# Side-chain replacements in a minibinder against an Actinomycetes PEP-utilizing enzyme

The target was a PEP-utilizing enzyme from Actinomycetes, possibly a single domain of it.

Target sequence: MAWDGSPGSRPPDAVLVVRHLDPSLAPLLPTLTALVAQTGSPLSHLAVLARELGLATVTGAADAVRGFPPGTPLLVDGGTGEVTELGGRP

Starting binder sequence: STLMLAQGTARKIQEGLAEAEAAGITTDAGMERFILRMAALLRELQQLIDRMKAEGEDPRIVRRAEDALNRGQYETVQMMPKIRRNIRAAKNQ

The predicted pose of the binder on its target:
């Protein structure tokens, strides 16, 4: 489930969707299902840390904050960089 | 000065890490408080670094502050597995 980082609305399977990779996200990383950022380099300090944890991480996901509002069911493949909204049939 | 504030915030980050290690956080509520405290301190340090840049601070001093921020991020992430192990152990007793 997509989550915007608001403490009162965190789902148990939180996929954090943010505009920018911010250092304040560091303590959240080990608790997340996945991380999706609109901007940021896959080589940024935070992105490197996320990958060291084995956290599925996608950067450069244009328009992700608007496209995946809180509560959107998501599948994130950190290896391919794909972010898929669940609930549609092929 | 903005530099002195940044140095103070960096010390608080190190103090928070030391306190969490010594206290042995064993509850989900304790972990949440640690997460919120560290997130706030890391955000504050980033904001102070941004202010130092806007004030025209010596790039070498800015680099040292950025290195402290990056170390703080890393050490905070590394603390989390220790906390989660402590919580698991407490639940199994």

All structures and binding effects described here were predicted by computation rather than measured in the laboratory.

## T76→W

The starting design served as the initial template. T76, in helix 3 of the binder, rested against target P27 and was replaced with tryptophan. The replacement was predicted to weaken binding greatly, and the template was retained. The mutant could not be placed reliably on the target. A compact threonine can lie close to a proline ring, whereas the much larger indole may have held the two surfaces apart.

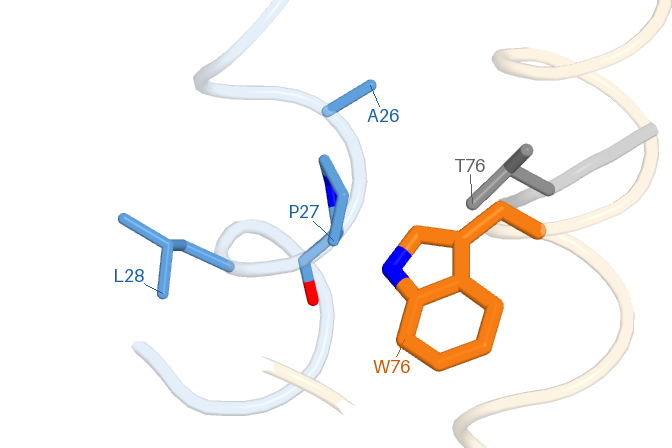
T76→W near target A26, P27 and L28, with the old side chain in gray, the new one in orange and target residues in blue. Each close-up shows one of several predicted models, with close polar atoms joined by dashes; the discussion ignores those that don't recur across predictions.

## Q73→K

Q73, also in binder helix 3, contacted target P23 and A26. The lysine mutant was predicted to bind far more weakly and was discarded. Its model gave no dependable binding orientation. Both target residues are nonpolar, so the likely cost was burying a positive charge among groups that could not compensate for its lost hydration.

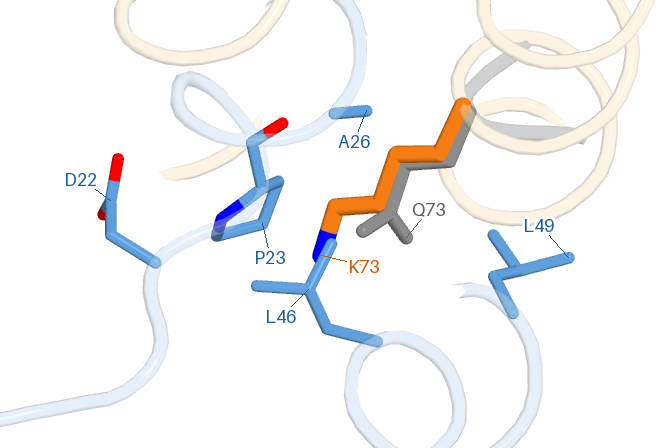
Q73→K laid onto the template's pose, with target D22, P23, A26, L46 and L49.

## V77→T

Binder V77 sat in helix 3 against target A26 and L53. Its replacement with threonine was predicted to diminish binding, so valine was kept. The mutant's position on the target was uncertain. Threonine has nearly the shape of valine but carries a hydroxyl in place of one methyl group, which suggested that polarity was the difficulty at this hydrophobic site.

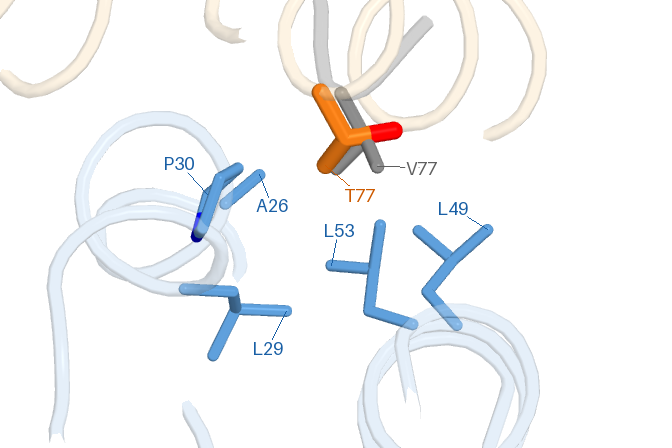
V77→T beside target A26, L29, P30, L49 and L53.

## Q73→M and R84→M

Two residues in binder helix 3 were changed together. Q73 lay against target P23 and A26, while R84 donated a hydrogen bond to the backbone of target P30. The pair was predicted to boost binding, and this mutant became the template.

M73 preserved the contacts with target P23 and A26 and extended to H45, L46 and L49. M84 gave up the hydrogen bond and leaned on P30 instead. Methionine is flexible like lysine but uncharged, and it plausibly filled the largely hydrophobic space around position 73 without a comparable desolvation cost. Neither replacement was tested alone, so the gain could not be assigned to either.

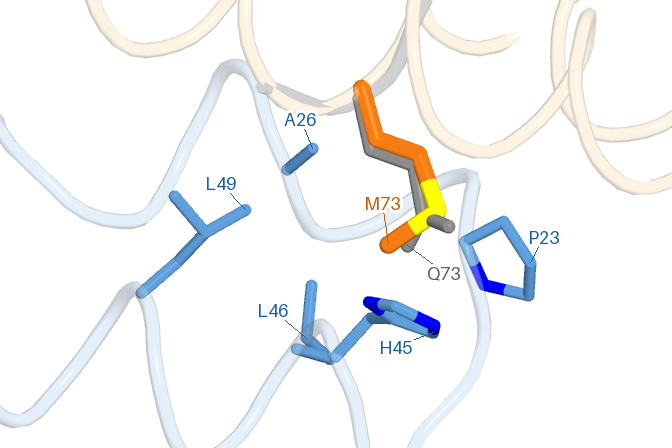
Q73→M among target P23, A26, H45, L46 and L49.

## I61→K

I61, in binder helix 3, made no persistent contact with the target. Lysine at this position was predicted to be neutral, and the template did not change. K61 likewise stayed clear of the target, which probably explained why so large a change in chemistry mattered so little.

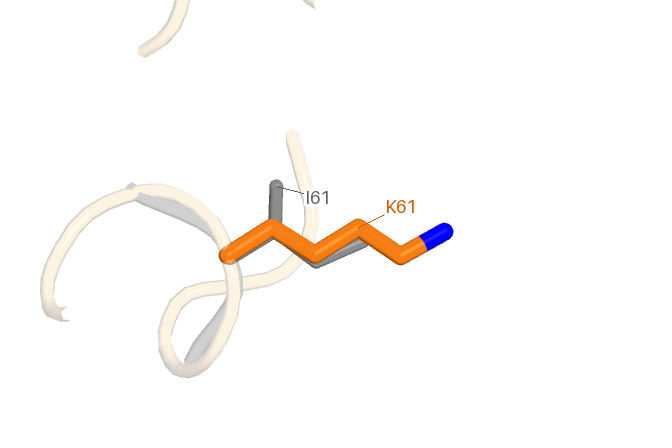
I61→K, with no target residue close enough to be drawn.

## A39→G and Q46→R

In binder helix 2, A39 touched target S24 and Q46 touched target P23. Replacing them with glycine and arginine, respectively, was predicted to leave binding essentially unchanged, and neither replacement was adopted.

G39 only grazed target S24 and P27, while R46 maintained the contact with P23. Nearby, binder R43 formed a new salt bridge with target D22. An exposed salt bridge often contributes little, and any benefit may have been offset by glycine's poorer packing and low helix propensity.

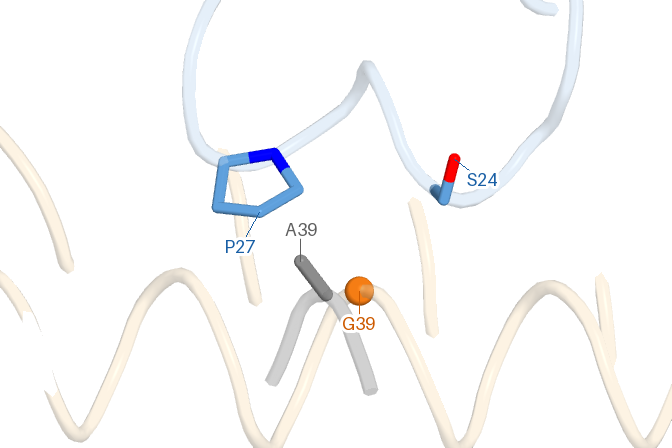
A39→G next to target S24 and P27.

## L42→K and Y74→K

Binder L42, in helix 2, met target P23, and binder Y74, in helix 3, met target L49. Introducing lysine at both sites was predicted to be strongly deleterious, and the template was kept. No well-defined complex emerged. Each replacement put a charged group where a hydrophobic side chain or aromatic ring had covered nonpolar surface, so either or both could have been responsible.

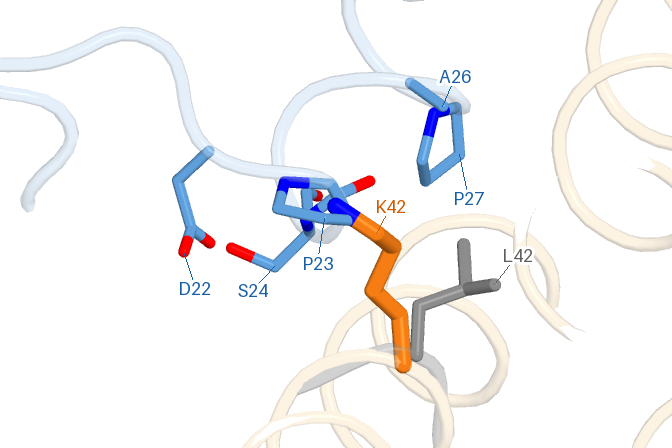
L42→K laid onto the template's pose, with target D22, P23, S24, A26 and P27.

## L42→F

Binder L42, whose contact was with target P23, was next replaced on its own with phenylalanine. This mutant was predicted to bind more tightly and was carried forward as the template.

F42 retained P23 and also reached target A26 and P27. These residues lie along one face of a target helix, presenting proline rings and a methyl group. Aromatic rings pack well against proline, and the broader side chain probably covered this surface more completely than leucine had.

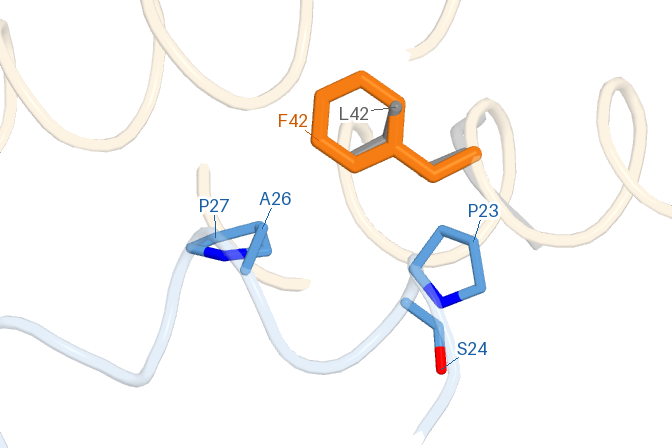
L42→F against target P23, S24, A26 and P27.

## P81→L

P81 lay within binder helix 3 and had no stable contact with the target. Leucine here was predicted to strengthen binding, and the replacement was added to the template.

L81 packed against target P30 and L53, and the neighboring binder residue M80 gained a contact with target P27. The longer side chain appeared to extend the hydrophobic interface. Removing proline also restored a backbone amide hydrogen, which may have made the helix more regular and helped to position M80.

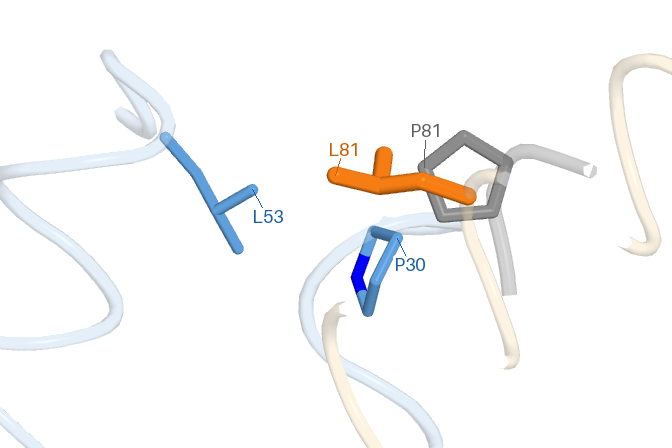
P81→L alongside target P30 and L53.

## M38→F

In the template, M38 of binder helix 2 contacted target P27. Phenylalanine was predicted to have little effect on binding, so methionine remained. F38 made only glancing contact with P27. Unlike position 42, this position seemed too peripheral for an aromatic ring to lie across the target's proline.

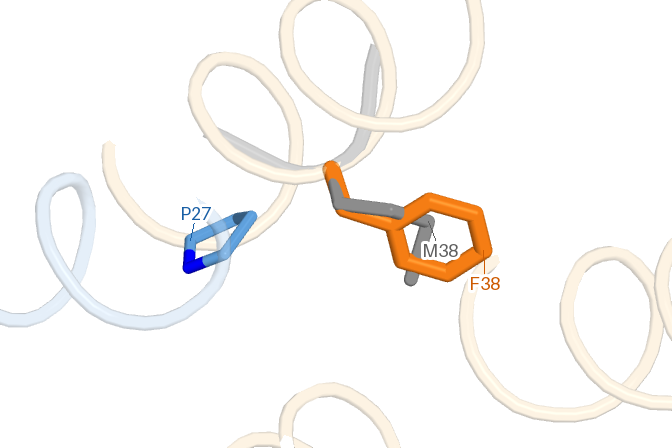
M38→F near target P27.

## F42→D and R43→Q

These adjacent replacements fell in binder helix 2, where F42 covered target P23, A26 and P27, and R43 lay against target S24. Together they were predicted to diminish binding sharply and were not kept. The model did not settle on a credible bound arrangement.

Aspartate removed the aromatic surface and placed a negative charge by a nonpolar patch, not far from the acidic target residue D22. That was a plausible cause, although a contribution from the loss of R43 could not be excluded.

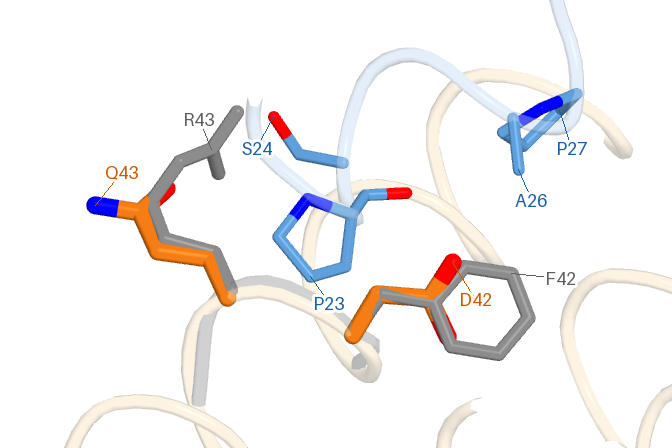
F42→D and R43→Q laid onto the template's pose, with target P23, S24, A26 and P27.

## F42→M and Q46→I

Binder F42, which spanned target P23, A26 and P27, was changed to methionine. One helical turn away, binder Q46, which touched target P23, was changed to isoleucine. The double mutant was predicted to bind more weakly, leaving the template in place.

M42 contacted target S24 and P27 but no longer P23 or A26, while I46 met D22, P23 and S24. Elsewhere in the binder, M73 picked up a contact with target H45, and A39 lost its contact with S24. Hydrophobicity alone may have been insufficient at position 42 without the breadth of the ring. Isoleucine beside the target's aspartate and serine may also have been unfavorable, and the two effects were not separated.

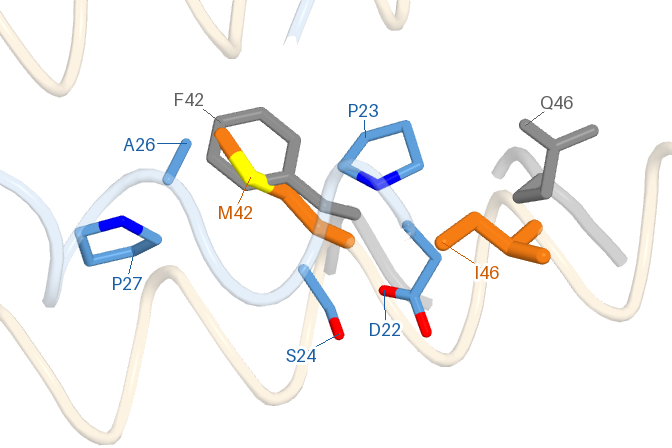
F42→M and Q46→I with target D22, P23, S24, A26 and P27.

## A39→I

A39, the small residue of binder helix 2 that touched target S24, was replaced with isoleucine. The change was predicted to be neutral and was not adopted.

I39 reached target S24, P27 and L28. Binder L36 gained a contact with P7 in a target loop, and binder M73 gained one with target H45. However, binder F42 shifted from target P23 and A26 toward S24, and binder R43 lost S24. The added bulk apparently redistributed the packing, with gains and losses roughly canceling.

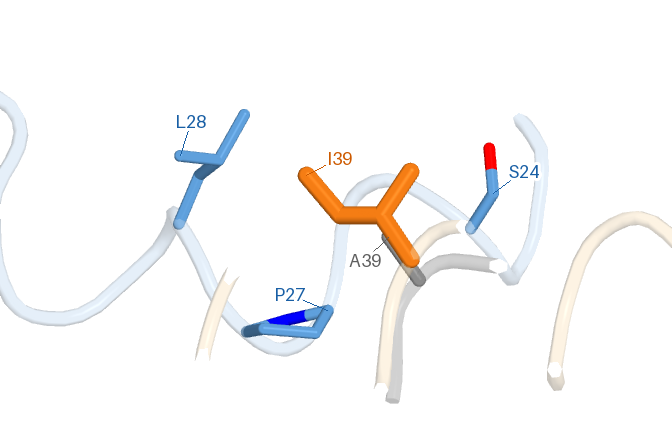
A39→I beside target S24, P27 and L28.

## M73→Y

M73, in binder helix 3, was nestled among target P23, A26, L46 and L49. A large loss of binding was predicted for tyrosine at this position, and methionine was retained. The mutant's placement on the target could not be trusted. A rigid ring tipped with a hydroxyl was probably unable to fit a space that methionine could bend into. Taken with the lysine mutant, this suggested that the site was sensitive to both shape and charge.

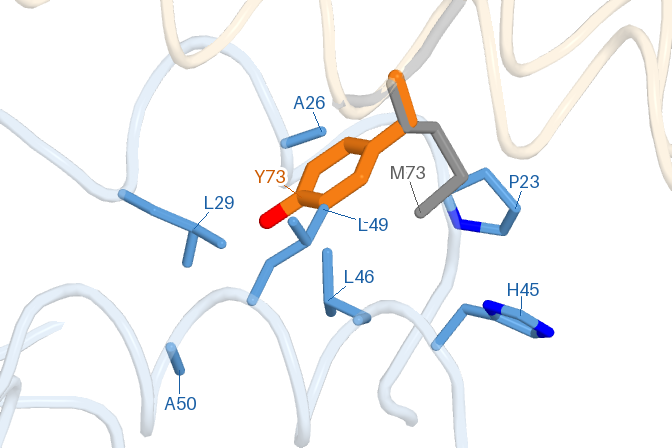
M73→Y laid onto the template's pose, with target P23, A26, L29, H45, L46, L49 and A50.

## I35→V

Binder I35, in helix 2, rested on target P27 and L28. Shortening it to valine was predicted to make no appreciable difference to binding, and the template kept isoleucine. V35 contacted the same target residues, so the extra carbon of isoleucine appeared dispensable.

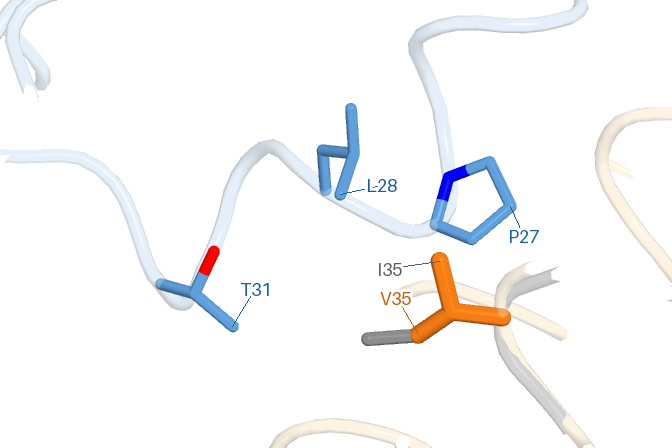
I35→V near target P27, L28 and T31.

## M38→I and N70→H

M38, in binder helix 2, touched target P27. N70, in binder helix 3, both hydrogen-bonded to and lay against target H45. The mutant bearing isoleucine and histidine at these respective positions was predicted to bind about as tightly as the template and was not carried forward.

I38 just brushed P27. H70 stayed against H45 without the hydrogen bond, and binder M73 also contacted H45. The hydrogen bond may have contributed little, or the added packing may have made up for it.

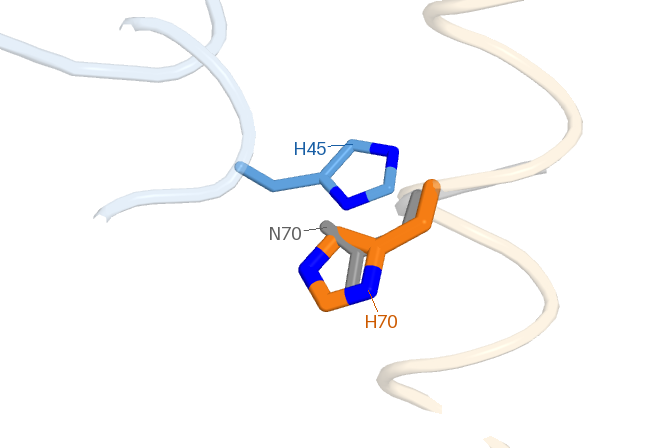
N70→H next to target H45.

## Final design and preferences of the target

The best design carried L42→F, Q73→M, P81→L and R84→M. It was predicted to bind far more tightly than the starting design, and its interface was modelled with confidence.

Final binder sequence: STLMLAQGTARKIQEGLAEAEAAGITTDAGMERFILRMAALFRELQQLIDRMKAEGEDPRIVRRAEDALNRGMYETVQMMLKIMRNIRAAKNQ

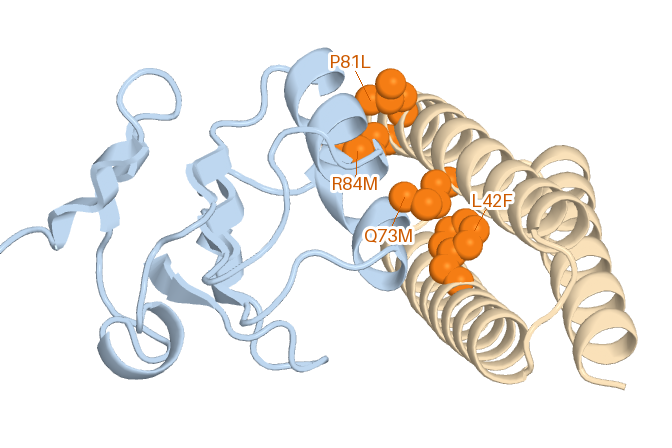
The final complex, with the target in pale blue, the binder in pale orange and side chains that differ from the start as orange spheres.

The predictions favored close, mostly hydrophobic packing of binder helices 2 and 3 against target P23, A26, P27 and P30 and the adjoining L46, L49 and L53. At the center, they favored an aromatic ring at binder position 42, a flexible nonpolar chain at 73, a compact residue at 76 and a small nonpolar one at 77. Leucine was preferred to proline at 81, where it covered target P30 and L53. Binder M80 and M84 continued this surface over target P27, P30 and T31, although M84 was introduced only together with M73. Binder L69 and Y74 covered target P23 and L49, respectively, but were not varied individually.

Binder positions 35, 38, 39 and 70 tolerated the replacements tried, as did the noncontacting position 61, and a mutant with an added salt bridge to target D22 brought no predicted gain. The predictions argued against charge at binder position 73 and probably at 42, a hydroxyl at 77, and bulky aromatic residues such as tyrosine at 73 or tryptophan at 76.